Target, a nuclear transport factor 2 family protein from Gemmatimonadota: MRSLPFPQPALAAACLALCAGLGCRAGADSVGLSEAHAAAIRDSVSSALDAFRELGSGPDPAAVAVFYSESPAFRFYENGALRYESAAEVRAALEGLGSGMRITTDYSDIDIEALAPGLALVRSLFESTLRGEGELAFSYGGAMTTVWVHEAAGWRILSGHTSAPVNGPG

Starting binder, a nanobody, numbered sequentially along the chain: QVQLVETGGGLVQPGGSLRLSCTASGFSKNYGVMTWYRQAPGKQRELVAVIEKNEGRTNYTDSVRGRFTISRDNTKNMVYLQMNSLKPEDTAVYYCNVVLGASWGQGTQVTVSS

Structure prediction before any mutation:
């Protein structure tokens, strides 16, 4: 269905009459969740986040890549630039840290918004610390927004975006 | 896809200096943390230096601290590694990347030999 060109006065009047007769439903007929259902979604996403964080703090942090969706729609951005186009790229990035290197991430101000069955928005602050040999340690952080979807194997990150403050984290 | 191009390597005597350059296609100015790594023959890749975008905070692995300086020019989409007082132990292929980058460039060879 193609959009109409900018209407002439007579065409605009005809469009309004048709909309009134059909009861325009776009945007006004949103899908809502009961509070009990939304709470259940928040609880299950919270549990997935706990598992995600625990795995990232464990002996094989590249294993967190399983929490990233293998959907071809997957995208992850940093400061307006595309960072990852697949869960495989997330795994490769973590495996590429090198021997003796690790990165750990602390999340704070976590907010989970249940949007629909099988769909949630997670927002947080984050601080990552990159550690190498000797006294090499480097912390950076910002804000993170991720879209989580429920797949057969559990909740997965479908899309995400991180940003840093203009002056950088302290 | 991030494409990284490293240049400036070469053969140098102990005590010498080299300056490495890194370009990242299309978006390096957007990344908050850029890194230099090196890989010596038979060794795994190791982090050498790190630099933050906005405040220019840096850190280095202990073996290069005081000798190497990482810098960036966001207007030119460039990251640099100034290497002074080079030692044979610095011989390696040097790579730049964004922190947690999924792919790597070809690197640039640095050889320190008398």
């Amino acid at each position: 269905m193609r959009s109409l060109p900018f209407p002439q006065p007579a065409l605009a009047a005809a469009c309004l009459a048709l909309c009134a007769g059909l009861g325009c439903r776009a945007g006004a007929d949103s899908v809502g969740l009961s509070e009990a259902h939304a709470a259940a979604i928040r609880d299950s996403v919270s549990s997935a986040l706990d598992a995600f964080r625990e795995l990232g703090s464990g002996p094989d942090p590249a294993a967190v890549a399983v929490f990233y969706s293998e959907s071809p729609a997957f995208r992850f951005y940093e400061n307006g630039a595309l960072r990852y186009e697949s869960a495989a790229e997330v795994r490769a990035a973590l495996e590429g840290l090198g021997s003796g290197m690790r990165i750990t991430t602390d999340y704070s101000d976590i907010d989970i918004e249940a949007l629909a069955p099988g769909l949630a928005l997670v927002r947080s602050l984050f601080e990552s610390t990159l550690r190498g040999e000797g006294e090499l340690a480097f912390s950076y952080g910002g804000a993170m927004t991720t879209v989580w979807v429920h797949e057969a194997a559990g909740w997965r990150i479908l899309s995400g975006h991180t940003s840093a403050p203009v002056n950088g984290p302290g | 896809q991030v494409q990284l191009v490293e240049t400036g390597g070469g053969l140098v005597q102990p005590g010498g200096s080299l300056r490495l350059s890194c370009t990242a296609s299309g978006f390096s100015k957007n990344y908050g943390v850029m890194t230099w790594y090196r890989q010596a023959p038979g060794k795994q890749r190791e982090l050498v230096a790190v630099i933050e975008k906005n405040e220019g905070r840096t850190n280095y692995t202990d073996s290069v601290r005081g000798r190497f300086t990482i810098s960036r020019d966001n207007t030119k989409n460039m990251v640099y590694l100034q290497m002074n007082s080079l030692k044979p132990e610095d011989t390696a292929v040097y790579y730049c990347n964004v922190v947690l980058g999924a792919s790597w460039g070809q690197g640039t060879q640095v050889t320190v030999s008398s």

The site combines the target's strand around E78–Y84, a helix carrying A93, L94 and L97, and a greasy stretch including L136, F138 and Y140. The binder's CDR3 initially hydrogen-bonds to the strand and leans on the helix, while CDR1, CDR2 and framework residues share the rest. All structures and effects here come from computation, not measurement.

Q: Is the G32F, K53R, A102P variant predicted to bind more or less avidly than the starting design?

A: More avidly, so it becomes the running best. In CDR1, F32 keeps glycine's backbone hydrogen bond to target E78 and adds ring contacts with N79, F126, Y140 and T162–A164. In CDR2, R53 reaches target N79, while P102 in CDR3 keeps alanine's contacts with Y84 and E89. Filling empty space with the ring is a plausible cause, but no substitution is tested alone.

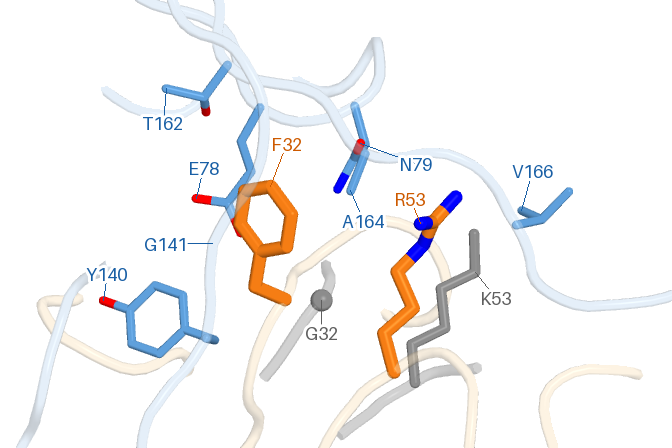
G32F and K53R, old side chains gray and new ones orange, with target residues including E78, N79 and Y140 in blue. Only one of the repeated predictions is pictured each time, with dashes for its possible hydrogen bonds; the text counts only contacts that most of the models share.

Q: Does Y31F favour binding or disfavour it?

A: Neither, by the prediction. This CDR1 ring still lies against target E78, A81 and R83 but loses its hydrogen bond to the L82 backbone. The hydroxyl seems dispensable, and the running best stands.

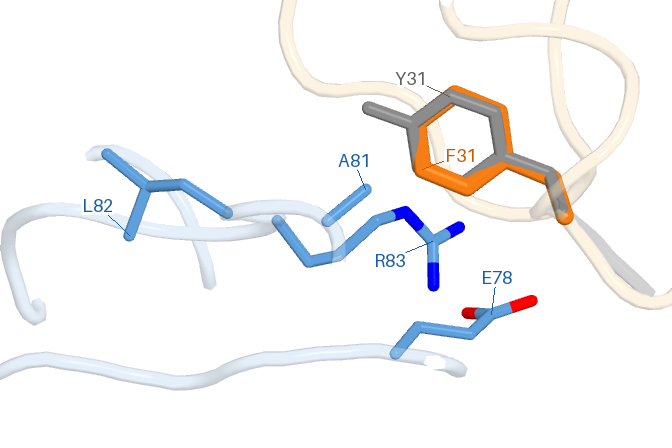
Y31F beside target E78, A81, L82 and R83.

Q: Would Y31L help or hurt the interaction?

A: Neither, really, as modelled, so it is not kept. Leucine gives up the ring's contacts and bonds through its backbone to target N79. Binder F32 gains A81 and binder R53 bonds to the G141 backbone, which may compensate.

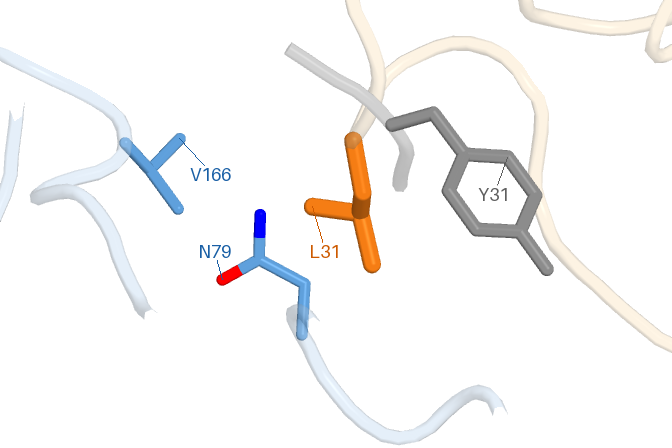
Y31L near target N79 and V166, with the old binder overlaid on the new pose.

Q: Tell me plainly whether F32Y, R53K and N54S together help or harm binding.

A: They harm predicted binding and are dropped. Y32 keeps phenylalanine's contacts and adds a hydrogen bond to the target's S163 backbone, but K53 only grazes N79 and S54 leaves N167. The cost could lie in these looser CDR2 contacts or in burying a hydroxyl.

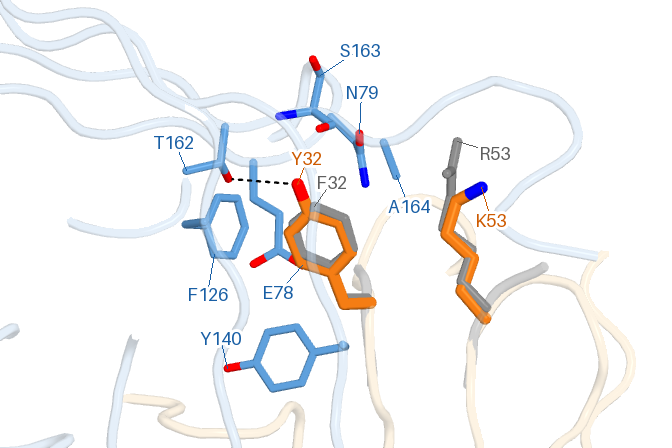
F32Y and R53K among target E78, N79, Y140 and S163.

Q: Does the F32I, E52I, V99A variant bind more or less avidly than the running best?

A: Far less avidly, the prediction says. I32 loses target F126, T162 and the backbone bond to E78. A99 in CDR3 still bonds to R83 but no longer reaches Y140, although I52 in CDR2 now touches it. Shrinking two hydrophobic side chains probably leaves gaps.

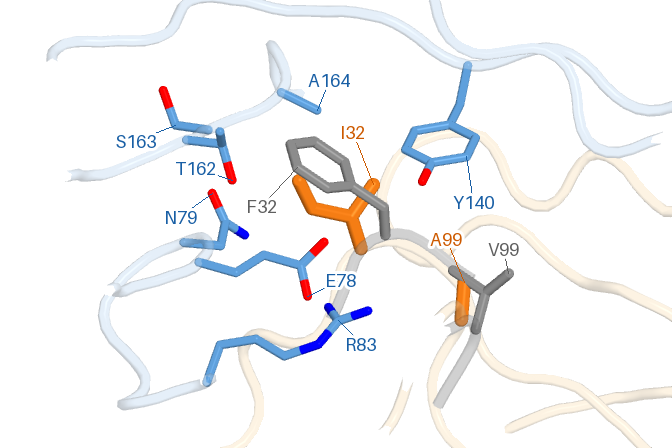
F32I and V99A with target E78, R83 and Y140.

Q: Does L100I favour binding or disfavour it?

A: It is predicted to disfavour it. This CDR3 residue keeps its backbone bonds to target R83 and Y84, still meets A93, L94 and I103, and even adds L97. However, binder Y37 loses its bond to the L97 backbone and binder N59 leaves L136. Isoleucine branches closer to the backbone and may seat the binder differently.

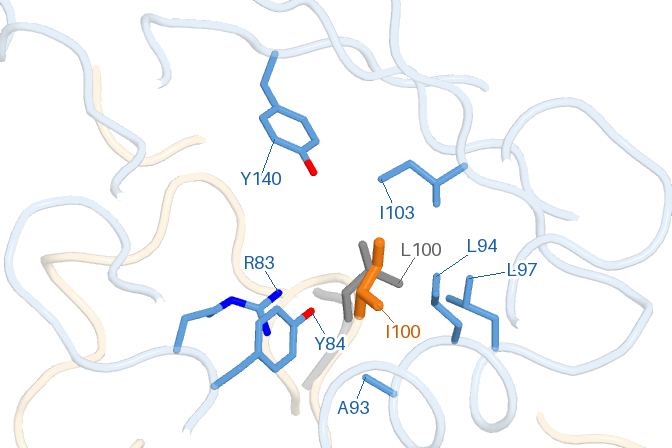
L100I facing target A93, L94, L97 and I103.

Q: Would G101L help or hurt?

A: Hurt, as computed. Like glycine, leucine at this CDR3 position only brushes target R83 and A93. Binder P102 gains helix contacts, but binder Y31 and V98 both lose R83, suggesting that the added bulk displaces its neighbours.

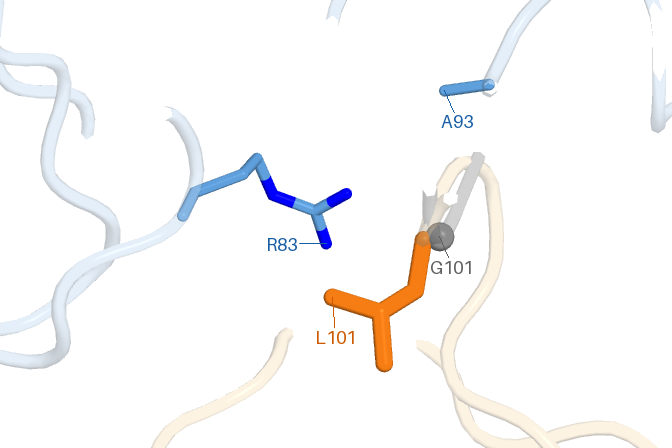
G101L near target R83 and A93.

Q: Plainly, does K29V help or harm binding?

A: It helps predicted binding and joins the running best. Neither residue at this CDR1 position steadily touches the target, so the effect is presumably indirect, perhaps through loop shape. The backbone bond to target N79 passes from binder N30 to Y31, and binder L47 gains F138. Binder F32 now rests on E78, N79 and A81.

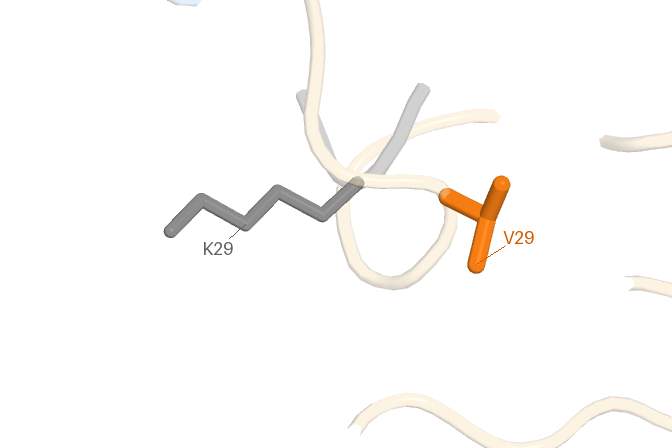
K29V, with no target residue close enough to draw.

Q: Is the R53S, N54S, V99L variant more or less avid than the running best?

A: About equally avid in the prediction, and it is not adopted. S53 gives up arginine's bond to the target's G141 backbone and its contact with A164, while S54 skims V166–G168. L99 adds L130 to valine's F138 and Y140, though binder V33 loses F138. Gains and losses may cancel.

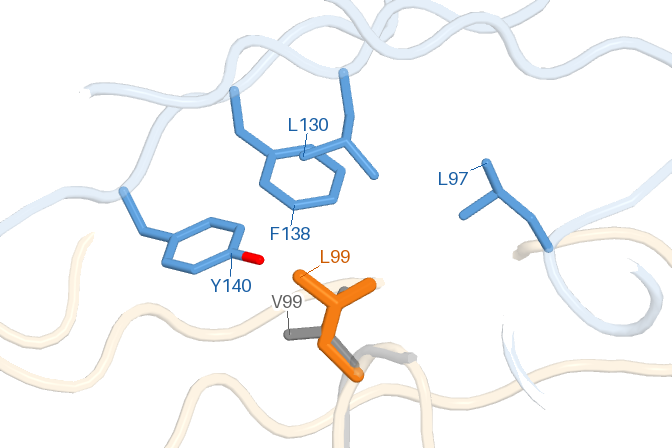
V99L with target L97, L130, F138 and Y140.

Q: Do N54D, V98R and L100E favour binding or disfavour it?

A: Neither, it seems from the model, and the running best stands. R98 in CDR3 bonds to the target's L82 backbone but brings positive charge near R83. E100 keeps both backbone bonds and trades helix packing for a hydrogen bond to Y140, while D54 hardly meets N167. The new polar bonds may offset the lost hydrophobic contact.

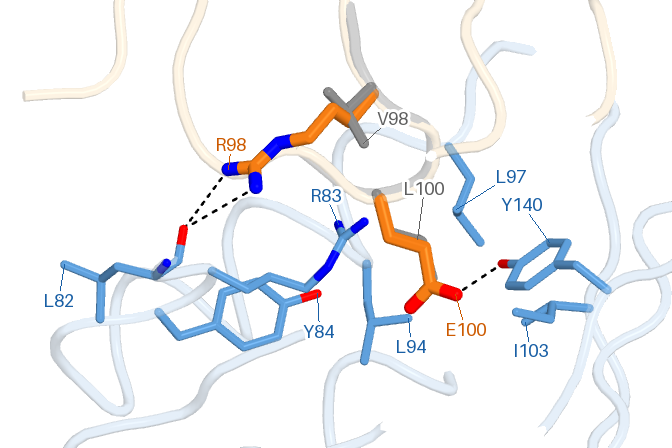
L100E and V98R with target L82, R83, Y84 and Y140.

Q: Would Y31N help or hurt?

A: Neither, really, as predicted, so tyrosine stays. Both residues bond to target N79 through their backbone, which needs no particular side chain.

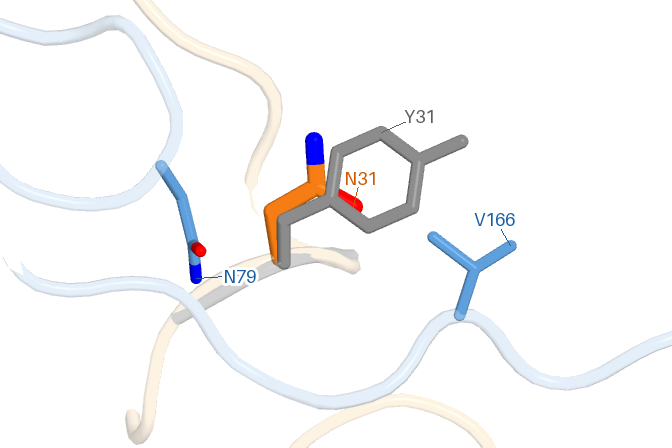
Y31N near target N79 and V166.

Q: Tell me plainly whether F27M, E52Y and N59F help or harm binding.

A: They are predicted to harm it greatly. M27 in CDR1, like phenylalanine, scarcely reaches target A81. Y52 gains packing on F138 and S139 and a bond to the S139 backbone. F59 in CDR2 also meets F138 but loses L136 and asparagine's bond to the A137 backbone. With binder V33 off F138 too, the two new rings may be crowding that patch.

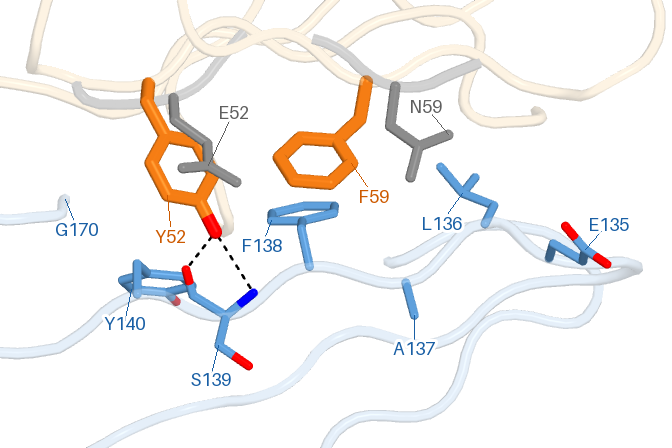
E52Y and N59F along target L136, A137, F138 and S139.

Q: Does the G101I variant bind more or less avidly than the running best?

A: Far less avidly, as modelled. Isoleucine presses against target R83 and Y84 and bonds to R83 through its backbone. Binder L100 loses its own bond to R83, and framework R45 loses its backbone pairing with target S99. As with leucine, a side chain here seems to disturb the surrounding fit.

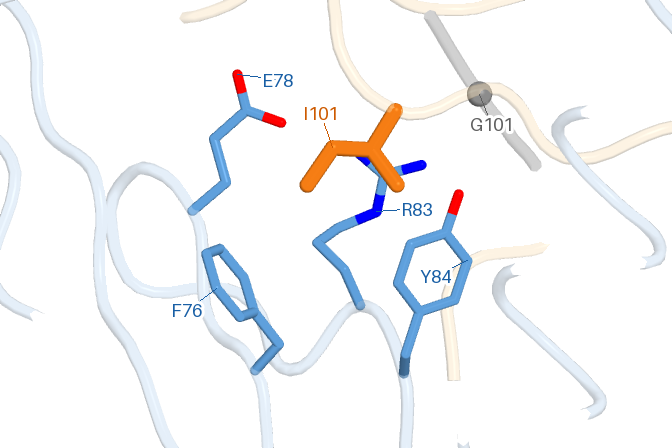
G101I by target F76, E78, R83 and Y84, with the old binder overlaid on the new pose.

Q: Do N54S, E55G and V99L favour binding or disfavour it?

A: They disfavour predicted binding. CDR2 positions 54 and 55 have no steady target contact before or after. L99 keeps R83 and Y140 but loses F138, as does binder L47. N54S and V99L were tolerated alongside R53S, so the flexibility of G55 is a suspect, though an unproven one.

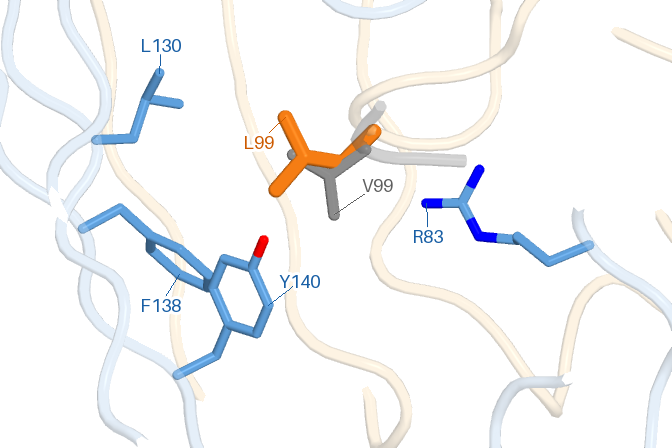
V99L with target R83, L130, F138 and Y140.

Q: Would Y31W, F32L and G101F help or hurt?

A: Hurt badly, by the prediction. W31 keeps the bond to target N79 and adds V166, while L32 loses A81. F101 lodges among F76, E78, R83, Y84 and T162, and the pairing of binder R45 with target S99 disappears again. That echoes G101I, although all three substitutions could contribute.

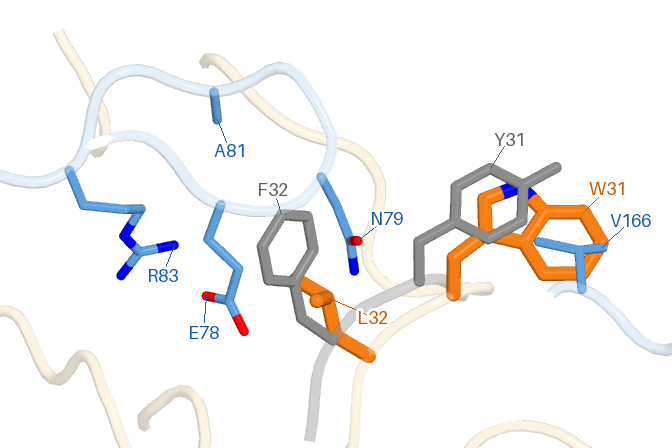
F32L and Y31W near target E78, N79, A81 and V166.

Q: Plainly, do F32L, N59D and L100Q help or harm binding?

A: The predicted harm is large. L32 exchanges target N79 and A81 for R83, and D59 keeps the A137 bond but trades L136 for F138. Q100 retains its backbone bonds and touches I103, yet leaves A93, L94 and L97. Binder Y37 also loses L97, so a weakened hold on the helix may be part of the cause.

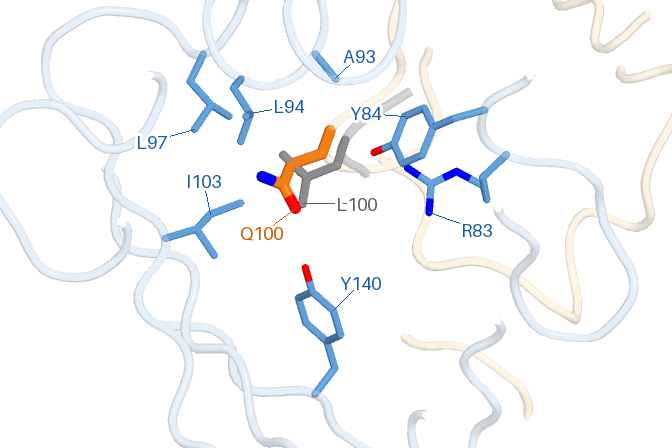
L100Q facing target A93, L94, L97 and I103.

Q: Is the N54S variant more or less avid than the running best?

A: About equally avid, as computed, so it is not kept. Neither residue steadily contacts the target, which suggests that this substitution mattered little in the earlier combinations.

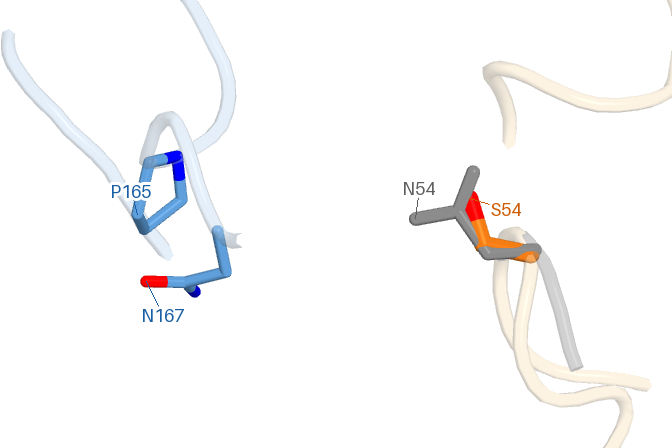
N54S near target P165 and N167.

The best design overall carries G32F, K53R, A102P and K29V. It is predicted to bind far better than the start, with a confidently modelled interface.

Its sequence: QVQLVETGGGLVQPGGSLRLSCTASGFSVNYFVMTWYRQAPGKQRELVAVIERNEGRTNYTDSVRGRFTISRDNTKNMVYLQMNSLKPEDTAVYYCNVVLGPSWGQGTQVTVSS

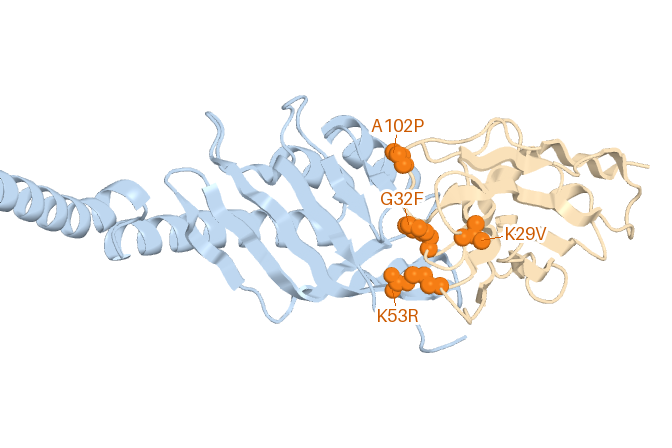
The final complex, target pale blue and binder pale orange, with side chains that differ from the start as orange spheres.

Against this target, the predictions favour a CDR3 whose backbone at 99 and 100 bonds to the target's R83–Y84 strand, with leucine at 100 against the helix, glycine at 101 and proline at 102 against Y84 and E89. Hydrophobic binder residues V33, L47, V50 and V99 cover the target's F138 patch, edged by N59's hydrogen bond to A137. Framework Y37 and R45 hold target L97 and S99.

In CDR1, the predictions favour valine at 29 and phenylalanine at 32, though the latter is never tested alone. Binder positions 31 and 54 tolerate change, and R53's contacts appear replaceable. Avoid bulk at 101 and isoleucine at 100, and be wary of shrinking 32 and 99 or adding rings at both 52 and 59. Extra contacts often fail to improve predicted binding when existing ones are lost around them.